# Editing a minibinder against a DUF995 protein

The starting design was a 72-residue minibinder, modelled with its first strand running alongside a strand of its target, a DUF995 domain-containing protein from Comamonadaceae. All structures and outcomes here are computed predictions, untested in the lab.

Target: MQTRSLQLITLAFFAASAHAQANLGELLDFGGEKLSADEIRALGDLRTIARTDDADAFMTLRSDGTAVGMVHNKQGAGSSELVGEWTLAADGRRCTDIRVPAFGTVIRQCGYTYRIGKDIFFSRSDVDRNATVGAYTGPAFLQ

Starting design: MPSFVVFNRDGPRFKSRDEALAELAARGFDVDAADEARQPLPDGREVPAILAYSKDNPRKARFIAKFDEDAQ

Modelled complex:
Amino acid sequence: MQTRSLQLITLAFFAASAHAQANLGELLDFGGEKLSADEIRALGDLRTIARTDDADAFMTLRSDGTAVGMVHNKQGAGSSELVGEWTLAADGRRCTDIRVPAFGTVIRQCGYTYRIGKDIFFSRSDVDRNATVGAYTGPAFLQ
Amino acid sequence: MPSFVVFNRDGPRFKSRDEALAELAARGFDVDAADEARQPLPDGREVPAILAYSKDNPRKARFIAKFDEDAQ
């Protein structure tokens, strides 16, 4: 009987942990809450690490509105600093302009920040339940 | 999943955004999760581009498609 009540809560917790990274709909269903601009600023620096078949990259979104990082291509295509800046809209939409000086590429990524407990997530959409979500790793990870 | 894609400079160039999106979708890339980008051409002009990720595995493949509505 305790197990059945904890099983429902446990299933939601396990499903939230397992599925919080799948899409926005699952994130919301397990209690993900969109952060306001002020809540996002209160997080301090945020770090993300992306590992793909083609490259490893990391970036820090610094609290002063800058972005810094590195990308390393795995198949001999070289490396670059990542240099950029981000802004927050009143509704919490962050847009980060990322320059890749070694290759001349500029990328703009926009999205929203969500939280479940101590876990911080990124979603490109705040309305499309199928939007893929990602997780930040630190300093929220390190805290 | 945030992405910090370092691009393929050799990606194709299309006449319009809609043509670039159609080709990305036809190749199995996720056009709804694509990023806006800009890239230089060999002549030094900077053109808009779309950076998309594989629907099957965003960590596995990515593709950038330039478009240049001024091309004739």

The backbones of binder E36 and R38 hydrogen-bonded to those of target R108 and V106. Binder D35, A37 and L51 gathered around target I107, with D35 also reaching target Q109 and R124. Elsewhere, the binder's F4 and V6 lay against mostly hydrophobic surfaces, and its R62 formed a salt bridge with target D54.

## Trial 1: P2H and R9W

Together, P2H and R9W gave a predicted loss. Both sat in binder loops, where P2 had rested against target T48 and R9 had grazed target A102 and F103. The variant could not be placed reliably, so neither new ring could be singled out as the cause.

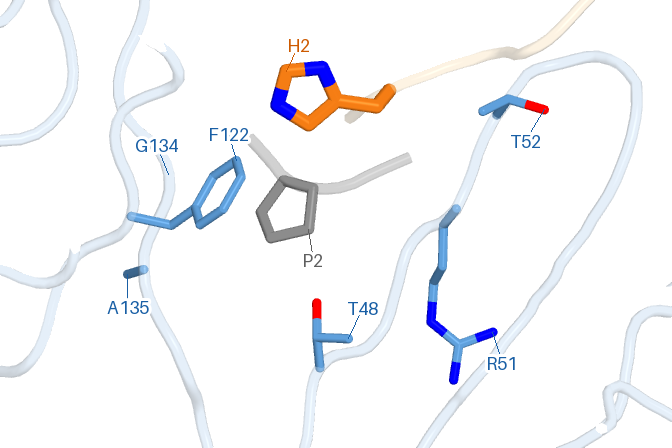
P2H overlaid on the earlier pose near target T48, G134 and A135, with the old side chain gray, the new one orange and target residues blue. These views use one predicted model apiece and draw its polar contacts as dashes; the text follows the consensus of the predictions, so the two can differ.

## Trial 2: F7I

The predicted effect of F7I was negative. This loop phenylalanine had only brushed target T105, yet with isoleucine the binder had no dependable pose. A flat ring may suit the site better than a branched chain, though that faint contact explains little.

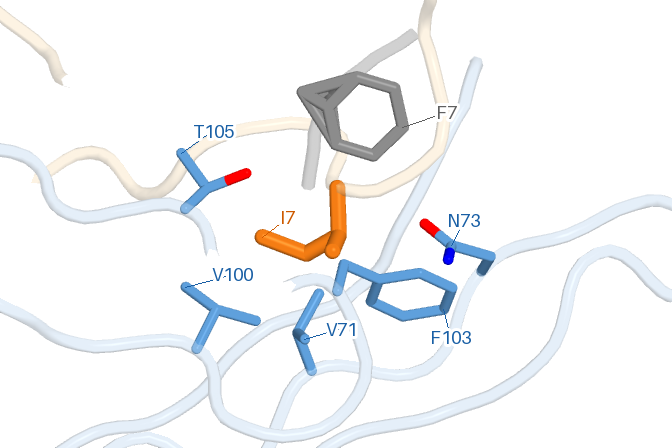
F7I beside target V71, N73, V100, F103 and T105.

## Trial 3: D35V and R38L

D35V with R38L brought a large predicted loss. In the first strand, D35 had made a hydrogen bond to target Q109 and a salt bridge to target R124, while R38 had lain against target V106. Valine can make neither of those polar bonds, a plausible cause, but the new pose was uncertain and the leucine may have contributed.

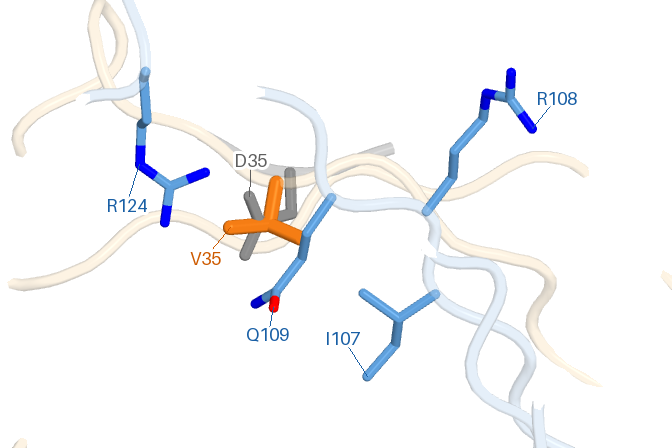
D35V overlaid on the earlier pose, with target I107, Q109 and R124.

## Trial 4: F4R

F4R had a strongly negative predicted effect. From the binder's opening loop, phenylalanine had nestled among target A57, M59, L82 and I98. No trustworthy placement emerged with arginine, whose charge would probably be costly to bury in such a greasy patch.

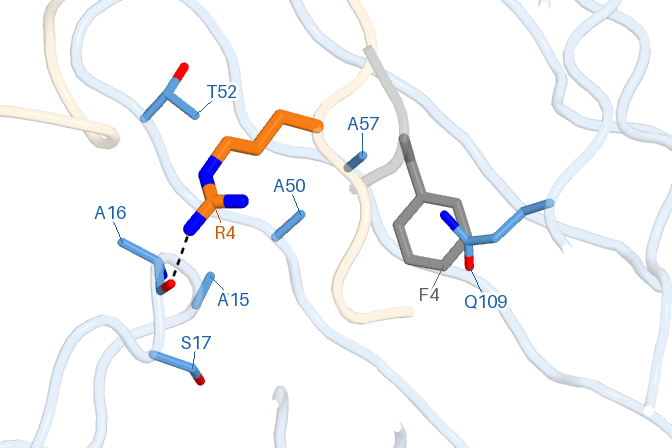
F4R with target A50, T52, A57 and Q109.

## Trial 5: A33H and P40E

A33H and P40E produced a large predicted gain, and this variant replaced the start as the working design. Loop residue A33 had offered target R124 only a backbone hydrogen bond. Histidine lay against target R124, D128 and A131 and hydrogen-bonded to D128. In the first strand, E40 kept proline's contact with target G104 and added a backbone-to-backbone hydrogen bond, plausibly because glutamate has the amide hydrogen that proline lacks.

The binder also shifted, bringing its Y53 onto target R124 and giving up some contacts, including that of its D35 with target I107. Either edit, or both, could have driven the gain.

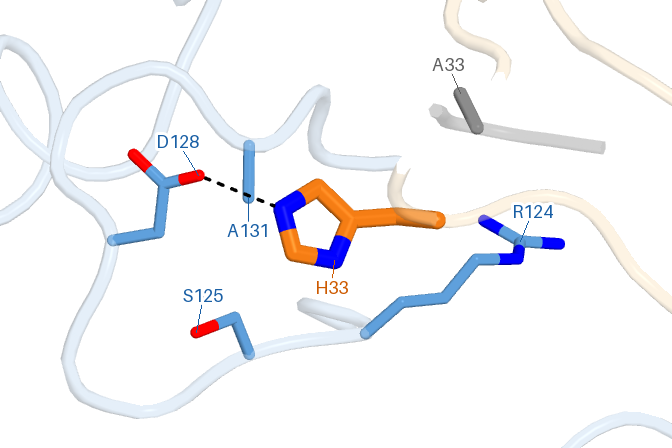
A33H among target R124, S125, D128 and A131.

## Trial 6: K55S

K55S led to a predicted loss. The loop lysine had skimmed target A22 and T132, whereas serine made no lasting contact. Binder F7 gained target I107, but binder H33 lost its packing against target R124 and D128, so the cost may have been indirect.

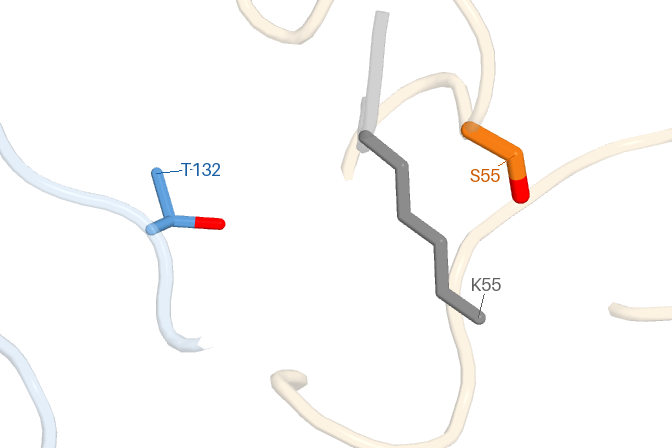
K55S near target T132.

## Trial 7: H33D

For H33D, the predicted effect was negative. Aspartate formed a salt bridge with target R124 and a hydrogen bond to the backbone of target T132. However, histidine's contacts with target D128 and A131 disappeared, as did the hydrogen bond from binder Y53 to target R124. With an acidic target residue so close, a polar ring may fit better than a negative charge.

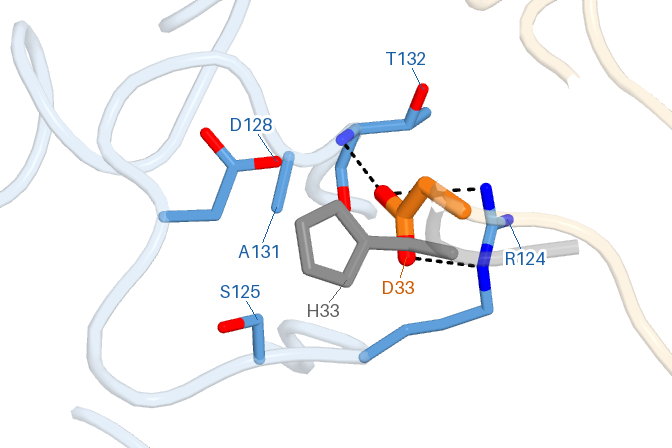
H33D with target R124, D128, A131 and T132.

## Trial 8: R38Q and S54A

The predicted effect of R38Q with S54A was neutral, and neither was kept. Although the pose moved, glutamine preserved the backbone pairing with target V106, a bond that needs no arginine side chain. In the loop, alanine grazed target T132 just as serine had.

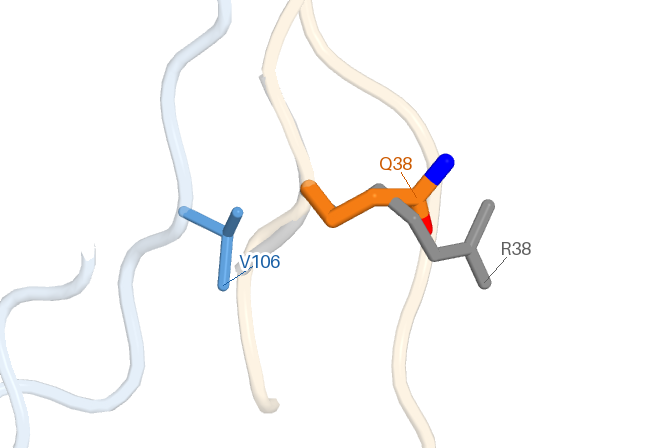
R38Q beside target V106.

## Trial 9: S3P

S3P gave a predicted gain and joined the working design. Serine had lightly touched target Q75, and proline held no steady contact. The additions came elsewhere: binder Q39 and K60 hydrogen-bonded to the backbones of target F103 and R51, and binder R62 made a salt bridge with target D54. Proline may have helped by stiffening the opening loop.

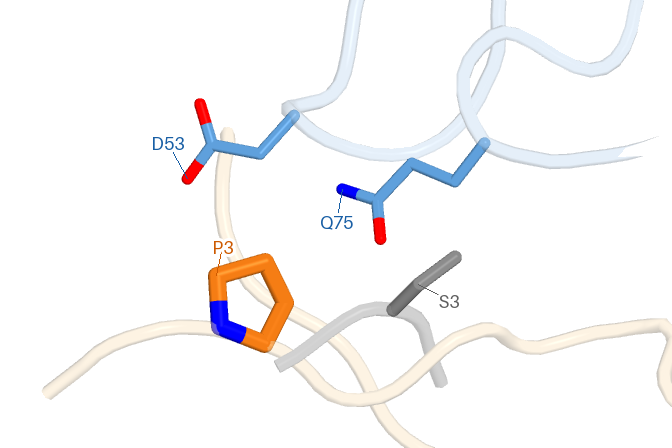
S3P near target D53 and Q75, with the old binder overlaid on the new pose.

## Trial 10: V5A

The predicted effect of V5A was positive, so it was carried forward. Valine had found no stable partner, while alanine settled against target Q75. Binder F7 also gained packing against target V71 and V100, although binder R9 and Q39 lost hydrogen bonds to the target backbone. The smaller side chain perhaps let the loop sit closer.

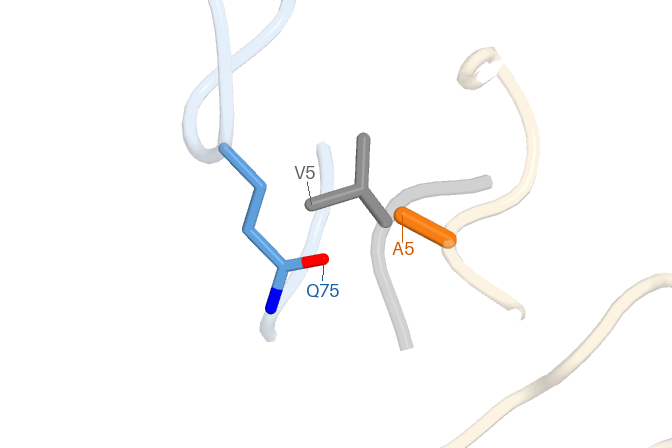
V5A next to target Q75.

## Trial 11: L51F

A large predicted loss followed L51F. This second-strand position still touched target I107, but the binder moved. It gained contacts around target F103 and G104, while its P58 left target T132 and its K60 lost hydrogen bonds to target R51 and D53. The bulkier ring may have levered that loop away.

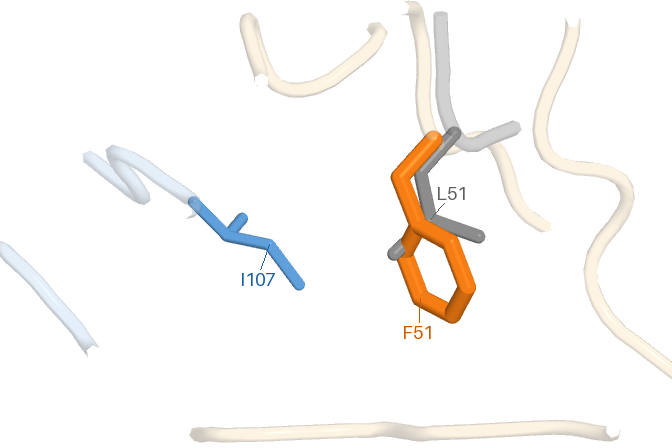
L51F against target I107.

## Trial 12: R13I and R59V

The loop edits R13I and R59V left the prediction essentially unchanged and were set aside. Position 13 had no consistent target contact in either form. At 59, arginine's packing against target A20 gave way to valine's glancing contact with target R51 and T52, suggesting that the arginine was dispensable.

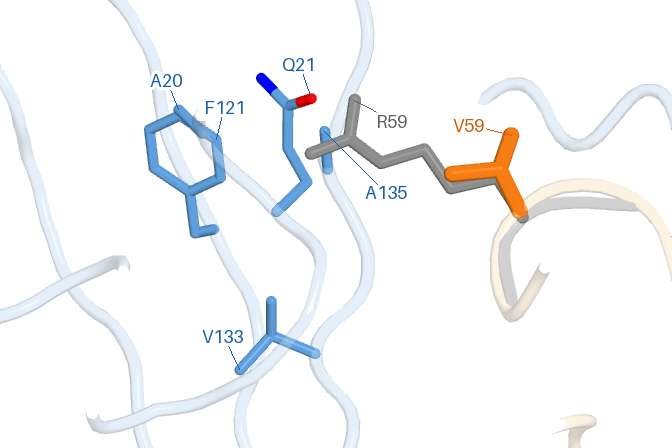
R59V with target A20, Q21, F121, V133 and A135.

## Trial 13: A61T

A61T was neutral in its predicted effect and was not adopted. Threonine turned a faint loop contact with target D53 into a hydrogen bond, but neighbouring binder K60 lost its bond to the backbone of target R51. The two changes may have cancelled out.

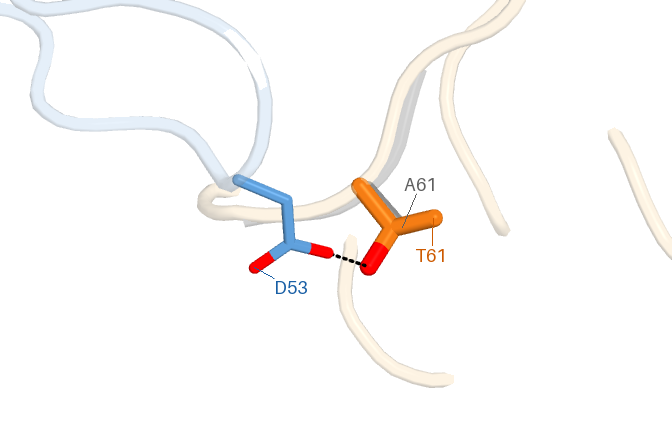
A61T beside target D53.

## Trial 14: A37K

A37K caused a large predicted loss. Alanine's methyl group had sat against target I107, in the middle of the paired strand. With lysine, the binder's position became uncertain, possibly because a long, charged chain could not fit against that hydrophobic residue.

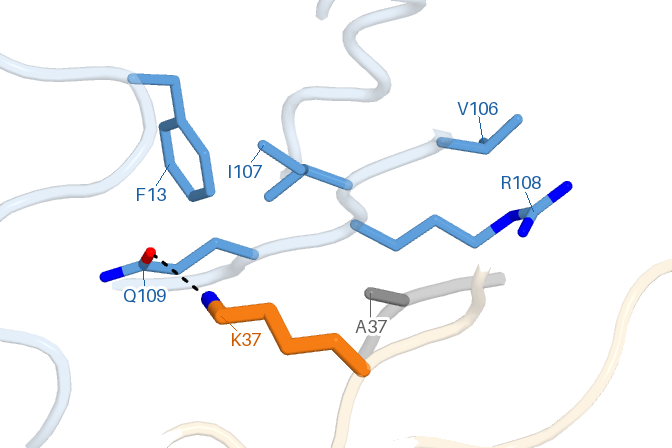
A37K with target V106, I107, R108 and Q109.

## Trial 15: D35P

The predicted effect of D35P was strongly negative. Proline still touched target Q109 and R124, but without aspartate's hydrogen bond, salt bridge or contact with target I107. As with the earlier valine, the missing carboxylate is a likely cause, though proline may also have strained the strand.

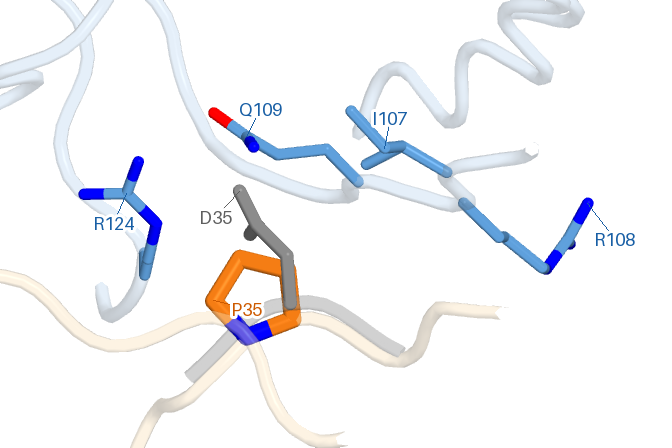
D35P near target I107, Q109 and R124.

## Trial 16: L51V

L51V resulted in a large predicted loss. Valine kept contact with target I107, but the pose changed. Binder Y53 gained hydrogen bonds to target Q109 and R124, while binder F7, P58 and K60 lost contacts with target V100, T132 and R51, respectively. Since larger and smaller replacements both fared badly, leucine's shape seems to set the spacing here.

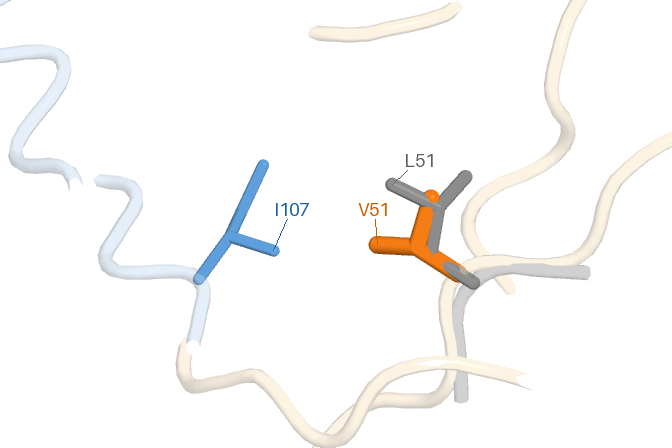
L51V against target I107.

## Trial 17: H33K and R59Y

Combining H33K and R59Y had a strongly negative predicted effect. Histidine's contacts with target R124, S125, D128 and A131 gave way to just a backbone hydrogen bond to R124. Tyrosine met target A50 where arginine had met target A20, and as the binder shifted, its D30 lost hydrogen bonds to target T132. Removing histidine is a reasonable suspect given H33D, but tyrosine's share is unknown.

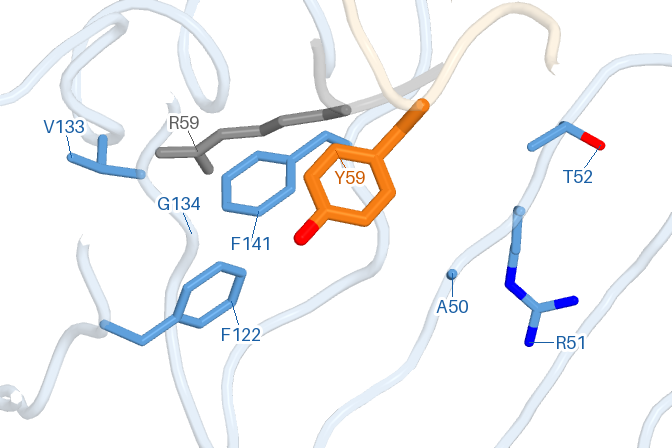
R59Y with target A50, R51, T52 and F122.

## Trial 18: R9K and A37L

R9K with A37L came out as a large predicted loss. Loop residue R9 had only skimmed target F103 and G104, whereas A37 had pressed against target I107. The variant had no reliable pose. Crowding at binder position 37 would fit both this result and A37K, although R9K was never tried alone.

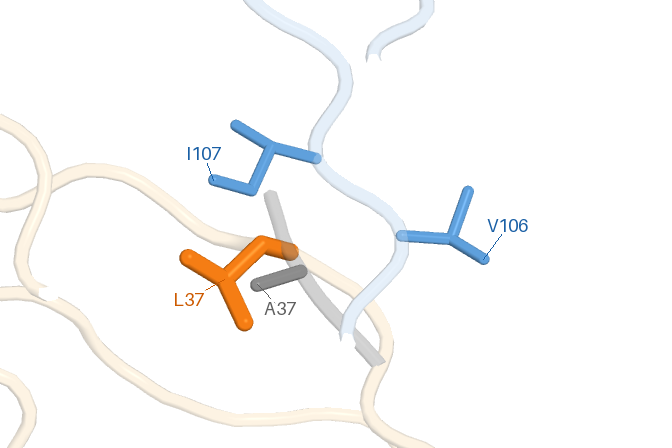
A37L beside target V106 and I107.

## The resulting design

The best design was the one from trial 10, carrying S3P, V5A, A33H and P40E. It showed a large predicted gain over the start, and its interface was modelled with confidence.

Final design: MPPFAVFNRDGPRFKSRDEALAELAARGFDVDHADEARQELPDGREVPAILAYSKDNPRKARFIAKFDEDAQ

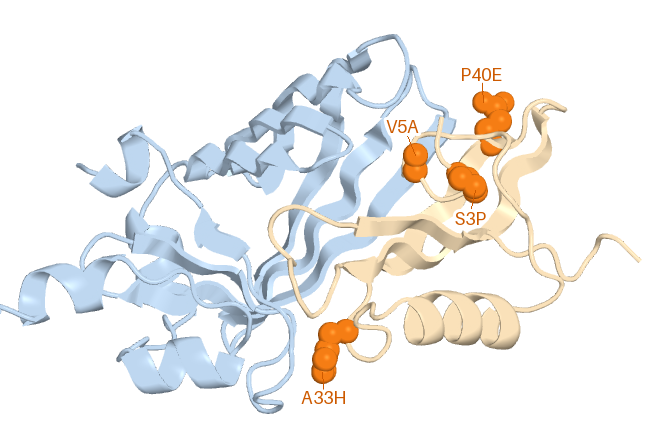
The final complex, with the target pale blue, the binder pale orange and the side chains changed from the start as orange spheres.

## What this target wants

The predictions favor a binder strand whose positions 36, 38 and 40 pair with the backbones of target R108, V106 and G104. Against target I107, they favor a small alanine at binder position 37 and leucine at 51. Near target R124, the preferred binder residues are aspartate at 35, which also bonds to target Q109, and histidine at 33, which reaches target D128.

In the binder's opening loop, the predictions favor proline at 3, alanine at 5 and phenylalanine at 4 and 7, the last facing target V71, V100 and F103. Binder P58, K60 and R62 extend the interface to target T132, D53 and D54. The changes to avoid are arginine at binder position 4, bulk at 37, resizing 51, removing the carboxylate at 35 and trading histidine 33 for aspartate or, probably, lysine.